# Side-chain requirements of a minibinder against a Natrialba protein

The target is the halobacterial output domain-containing protein from Natrialba, possibly a single domain of it.

Target sequence: MDSELGQQKNARTASSTTVHREFELSRSASLAAIETVATAADCDPTELVPLYEVIDPDALDALFGSQSDLADPETRISFGYEGFSVIMARHGQKLTVKASQQAE

Starting minibinder: DIFYFDENISGSEAAERIKFIYLLYPPQKDPINYNIGVAELIYKFKDKFSKKELEEVLKVFRKHSIYILKKYGLLNGKYEKRIDEIVKYIKNN

Predicted starting complex, target first:
Amino acid sequence: MDSELGQQKNARTASSTTVHREFELSRSASLAAIETVATAADCDPTELVPLYEVIDPDALDALFGSQSDLADPETRISFGYEGFSVIMARHGQKLTVKASQQAE
Amino acid sequence: DIFYFDENISGSEAAERIKFIYLLYPPQKDPINYNIGVAELIYKFKDKFSKKELEEVLKVFRKHSIYILKKYGLLNGKYEKRIDEIVKYIKNN
Repeated sequence: MDSELGQQKNARTASSTTVHREFELSRSASLAAIETVATAADCDPTELVPLYEVIDPDALDALFGSQSDLADPETRISFGYEGFSVIMARHGQKLTVKASQQAE
Repeated sequence: DIFYFDENISGSEAAERIKFIYLLYPPQKDPINYNIGVAELIYKFKDKFSKKELEEVLKVFRKHSIYILKKYGLLNGKYEKRIDEIVKYIKNN
């Protein structure tokens, strides 16, 4: 048991069923999704199934990029990844990512 | 091109982007050349990496190169040895 992993994970406490992270818009949305799900799964991000197998990472980055200003000030998307329901939303100049373990 | 990195980025940024290439970009039709492309990218930036960063990107390269070859039905002992030889070469040169 390697106790050194996860000791500083403020978004994950004991047995993660939901992780909620906030990112600057300069952060790639696809990386934000990967990092949030890796935190929720308590694993190294590179252990995840490739993101492109579940959603187009370039499309995701374009949707939340600085040039993608939708008329609605809040952009929201959801998708499944690694057994988590991932909800990504833009709130002003912040990107929020929520990964919730699916009931399966 | 997914393997084009601006030469002005820091070693830390290059290492981070390389580590995530395998999650973000499918190999499409040529998994062998995809893996070679990643190895060449690591070698191109290797003098900008800390020792720790180099070890991490090589670990990711080995792991995901094998994963991709396995997924495409191309993995065998010969290719696995080749991957190990590439890792060793980059570490020592």

All structures and effects on binding described here are computational predictions, not measurements.

## The first helix and its adjoining loop

The first step, L23Y, greatly decreases the binder's predicted affinity. In the starting design, L23 rests against target I34 and P45, while its backbone hydrogen-bonds to the backbone of target L51 and Y52. With tyrosine, no reliable binding pose emerges, perhaps because the larger ring cannot fit where the two backbones approach so closely.

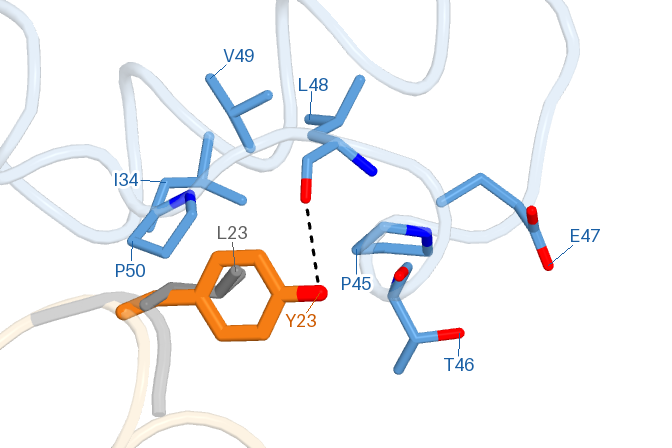
L23Y, with the old side chain gray, the new one orange and target residues, including I34, P45 and P50, blue. Here and below, any dashes link polar atoms that lie close in one sampled model; the text goes by what most predictions agree on, which may be fewer bonds.

For F20Y, the predicted result is essentially unchanged binding. Either ring at this first-helix position lies against target L31, I34 and P45, so the added hydroxyl seems to be tolerated without benefit. The starting design remains the parent sequence.

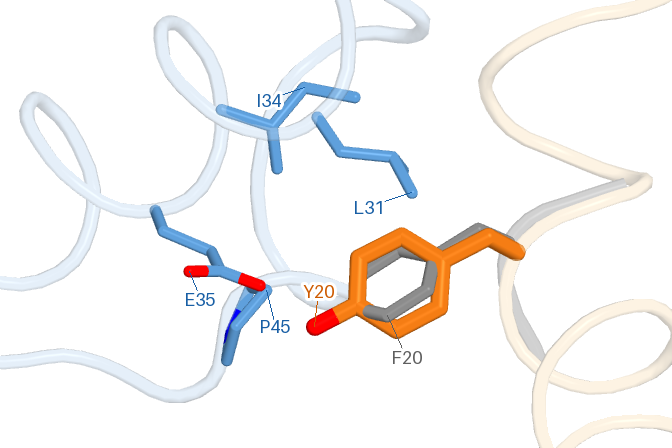
F20Y beside target L31, I34, E35 and P45.

When the binder is modified through F20L, its expected affinity holds steady. Leucine keeps only the contact with target L31, which binder L24 now also touches. This nonpolar contact may offset the loss of the ring, but the substitution is not retained.

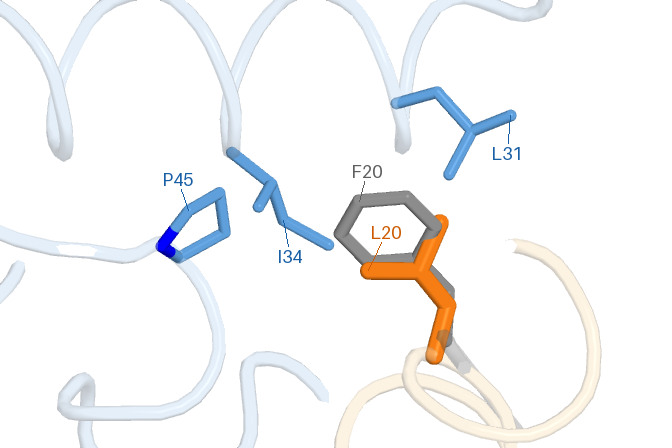
F20L beside target L31, I34 and P45.

Modelled binding for L23I/P26V is far weaker than for the parent sequence. The pair alters both the backbone-pairing leucine and the loop proline that leans on target Y52, and the complex is no longer well defined. Either β-branched replacement could disturb the local backbone, and this step cannot separate them.

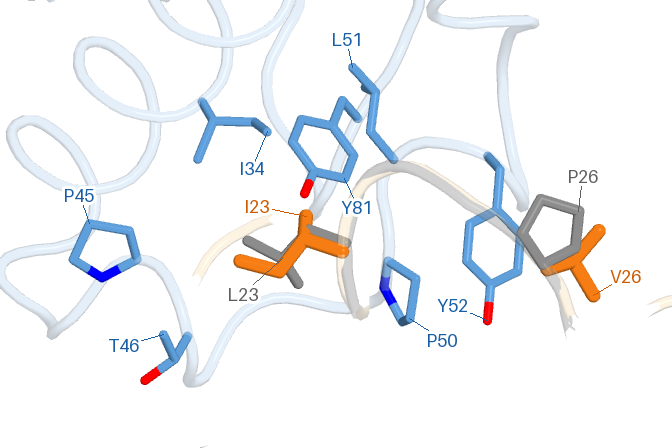
L23I/P26V with target residues including I34, P45, L51 and Y52.

E16L/P26V sharply lowers predicted affinity, again leaving no dependable pose. Binder E16, in the first helix, has no persistent target contact in the parent sequence. Suspicion therefore falls on the loss of the proline against target Y52, although an effect of E16L cannot be excluded.

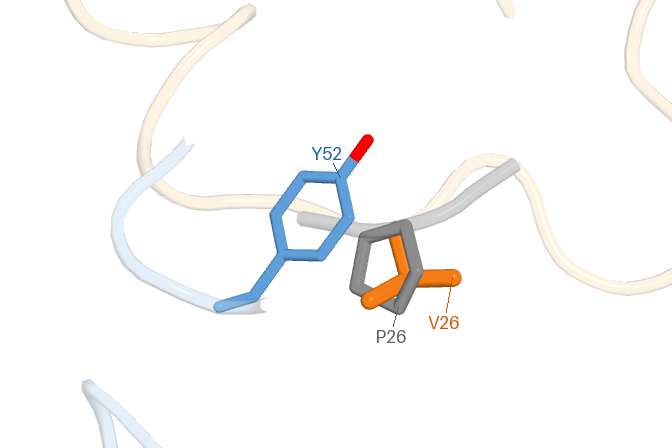
P26V beside target Y52.

The computed outcome of F20L/L24W is poorer binding. In the parent sequence, F20 covers the nonpolar patch around target I34 and L24 meets target P57; the variant finds no settled placement. Since F20L alone is tolerated, the bulky tryptophan is the likelier cause, by itself or in combination.

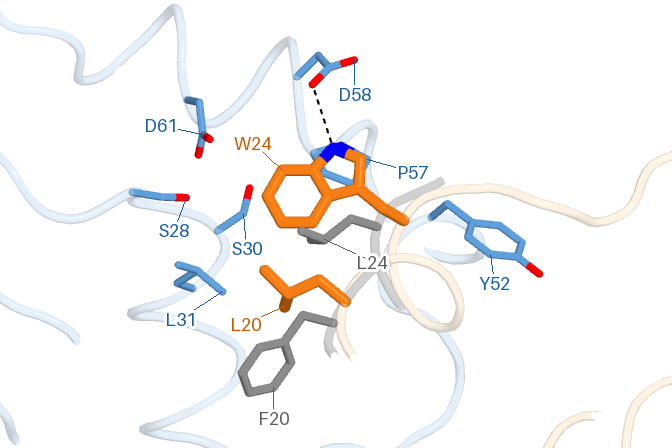
F20L/L24W with target residues including L31, Y52 and P57.

## The third helix and the proline loop

With H64K in the binder's third helix, predicted affinity rises. Like histidine, lysine lies against target T46 and hydrogen-bonds to its backbone. Nearby, binder K63 gains a salt bridge to target E47, while binder Y67 loses contact with target P50. A flexible, positive side chain plausibly suits this acidic neighbourhood, and the variant becomes the parent sequence.

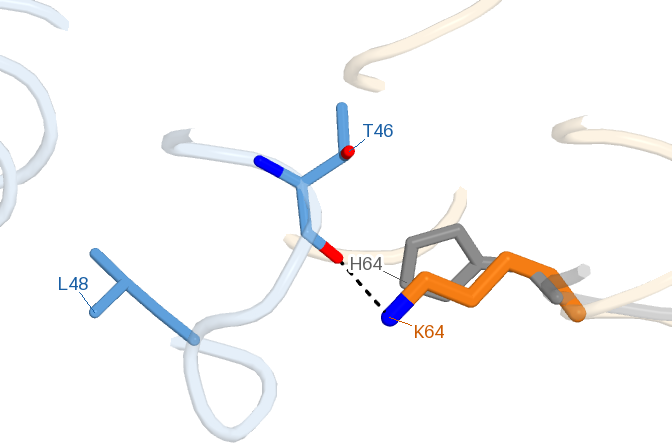
H64K beside target T46 and L48.

Predicted binding for P26V alone is far weaker than for the new parent sequence. The contact between proline and target Y52 gives way to an uncertain pose, so this substitution could suffice to explain both earlier pairs containing it. Proline probably fixes the loop's shape while offering its ring to the aromatic side chain.

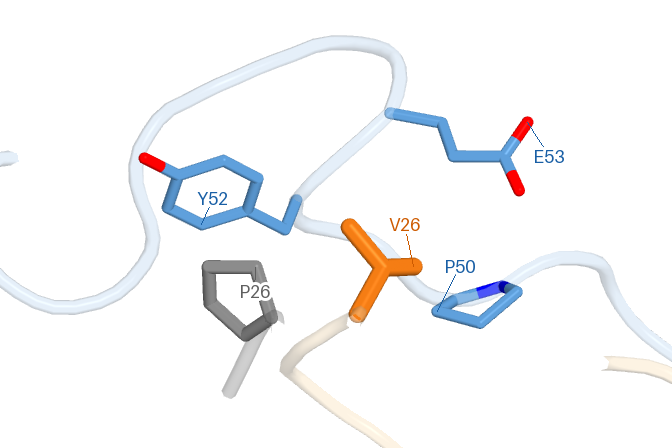
P26V with target P50, Y52 and E53.

## In and around the helical contact face

S12E, in the first helix, increases the binder's computed affinity. Neither serine nor glutamate touches the target consistently, but binder K64 gains a hydrogen bond to the backbone of target L48, and binder Y67 returns to target P50. The benefit appears indirect, and the contacts do not reveal its origin. S12E is carried forward with H64K.

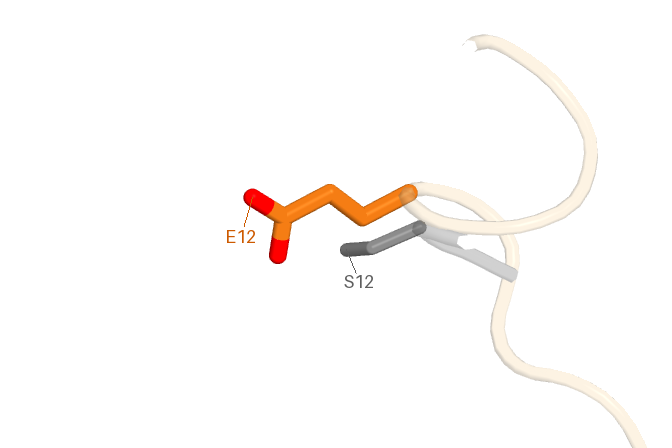
S12E, with no target residue close enough to be drawn.

The prediction for L74K is poorer binding. This loop position has no lasting target contact with either side chain. Binder E16 gains a salt bridge to target R27 and binder K64 settles against target T46, but both contacts gained in the previous step disappear. Leucine may help to position the preceding helix in a way that a charged residue cannot.

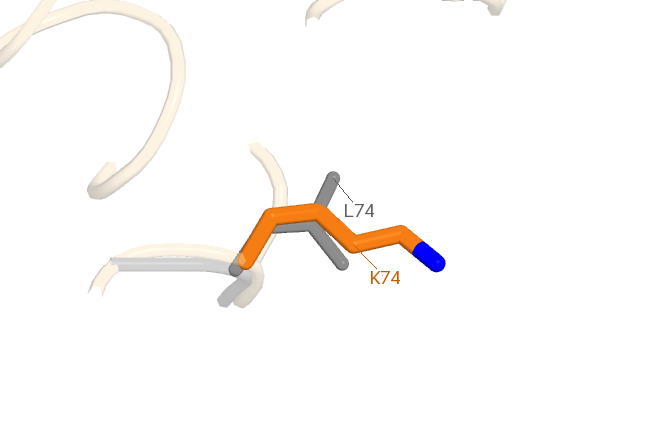
L74K, with the old binder laid onto the new pose and no target residue near enough to draw.

Once Y22L is introduced into the first helix, expected affinity falls steeply. Y22 only grazes target P50 and Y52, yet the leucine variant cannot be placed reliably. Such light contacts hardly explain the loss; the tyrosine may instead support the binder's own fold next to L23.

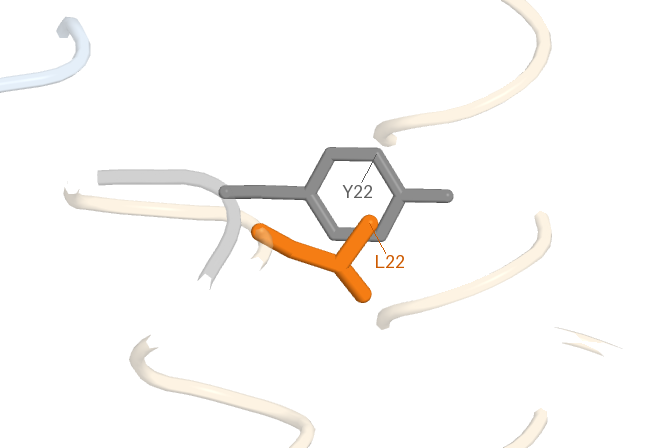
Y22L, with no target residue within drawing distance.

Modelled binding for L24I/N92L is far below that of the parent sequence. Isoleucine keeps target P57 and adds target L31 and I34, while position 92, in the fourth helix, forms no stable contact before or after. Elsewhere, the contacts shift as they do with L74K, and binder L23 also loses target T46. Extra nonpolar contact at one site may thus come at the expense of the wider fit, although neither substitution can be blamed individually.

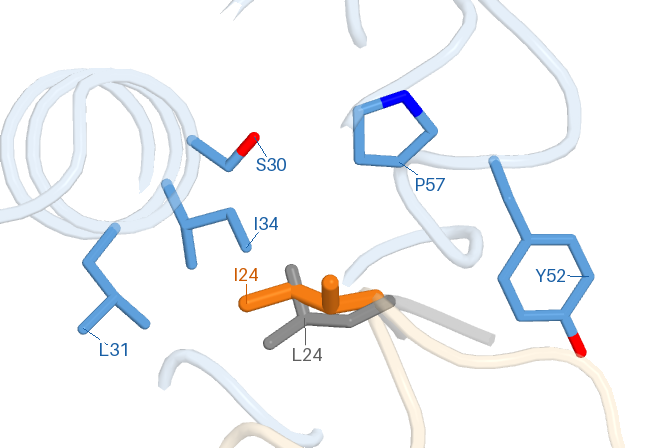
L24I with target residues including L31, I34 and P57.

Within the third helix, Y67F/I68M increases predicted affinity. Y67 previously touches target P50 and hydrogen-bonds to target E53, and I68 brushes target Y52; neither replacement keeps a regular contact. Binder E16 gains the salt bridge to target R27, while binder K64 loses its bond to target L48. These shifts also occur in poorer variants, so the contacts do not explain the gain. Both substitutions enter the parent sequence, their separate contributions unknown.

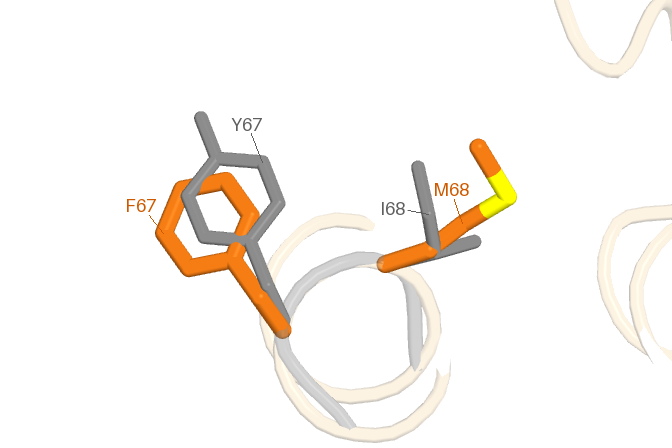
Y67F/I68M, with the old binder laid onto the new pose and no target residue close enough to show.

For F49M, the computed verdict is that binding is about the same. Neither side chain at this loop position engages the target steadily, and the exchange preserves nonpolar character, which may be why it is tolerated. The parent sequence keeps F49.

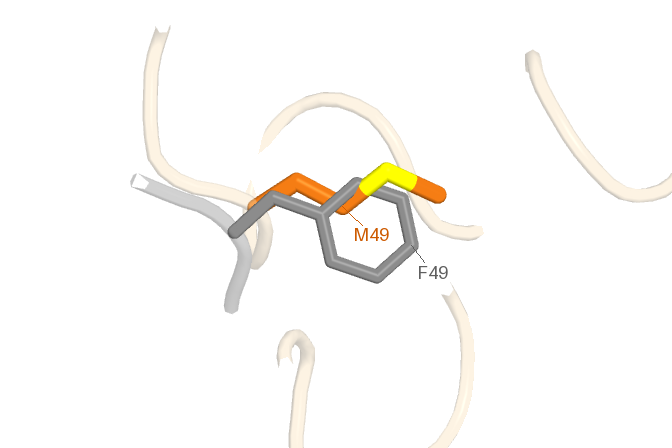
F49M, with no target residue near enough to appear.

When the binder carries L24Q/K64E, its predicted affinity drops sharply. The parent sequence sets L24 against target P57 and K64 against target T46, whereas the variant has no clear pose. Glutamine brings polarity to a nonpolar contact; glutamate cannot donate lysine's hydrogen bond and places negative charge near target E47. Either or both could be responsible.

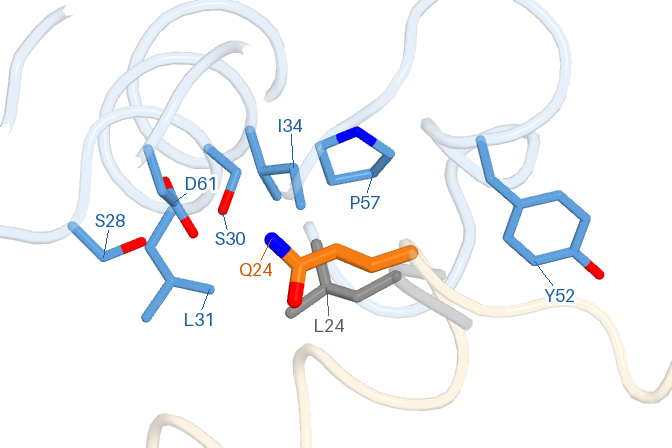
L24Q, with the variant laid onto the earlier design's pose, near target L31, I34, Y52 and P57.

Expected binding for Y22I is far weaker than for the parent sequence. As with leucine, replacing a residue that merely skims target P50 and Y52 leaves the complex unresolved. The agreement between two aliphatic replacements suggests that hydrophobicity is insufficient here, and that the ring, its hydroxyl or both are needed.

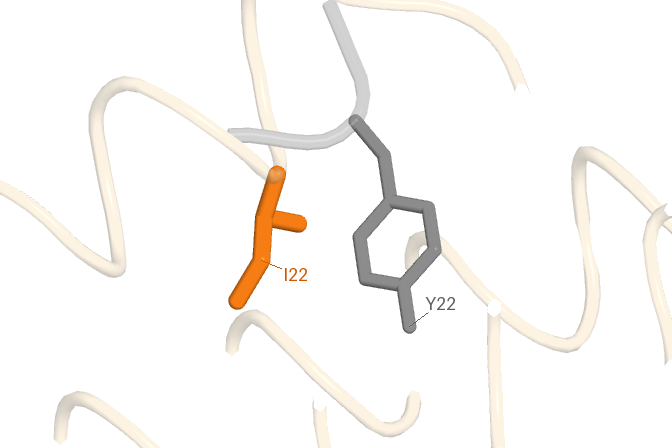
Y22I, with no target residue close enough to be drawn.

## The interface as a whole

The best design carries S12E/H64K/Y67F/I68M. It is predicted to bind far better than the starting design, through a well-defined interface.

Final sequence: DIFYFDENISGEEAAERIKFIYLLYPPQKDPINYNIGVAELIYKFKDKFSKKELEEVLKVFRKKSIFMLKKYGLLNGKYEKRIDEIVKYIKNN

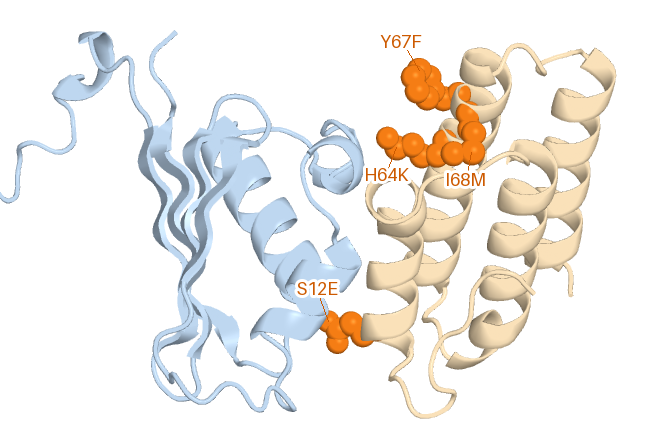
The final complex, with the target pale blue, the binder pale orange and the side chains that differ from the start as orange spheres.

The predictions favor a nonpolar centre built on the binder's first helix and the following loop. L23 nestles against target I34, T46 and P50 and pairs its backbone with target L51 and Y52, while L24 meets target P57 and P26 meets target Y52. Binder position 20, facing target L31, accepts phenylalanine, tyrosine or leucine, whereas position 22 favors tyrosine despite its slight contact.

Around this centre, the favored design offers complementary charges: binder E16 to target R27 (despite the like charge of target E35 nearby), binder K63 to target E47 and binder K71 to target E53. Lysine is preferred at binder position 64, where it bonds to the backbone of target T46. Binder E12, L74 and the F67/M68 pair are also favored, without persistent contacts of their own.

The predictions argue against tyrosine at binder position 23, valine at 26, leucine or isoleucine at 22 and lysine at 74. Replacing L24, placing isoleucine at 23 or reversing the charge at 64 also looks risky, although that evidence comes only from paired substitutions.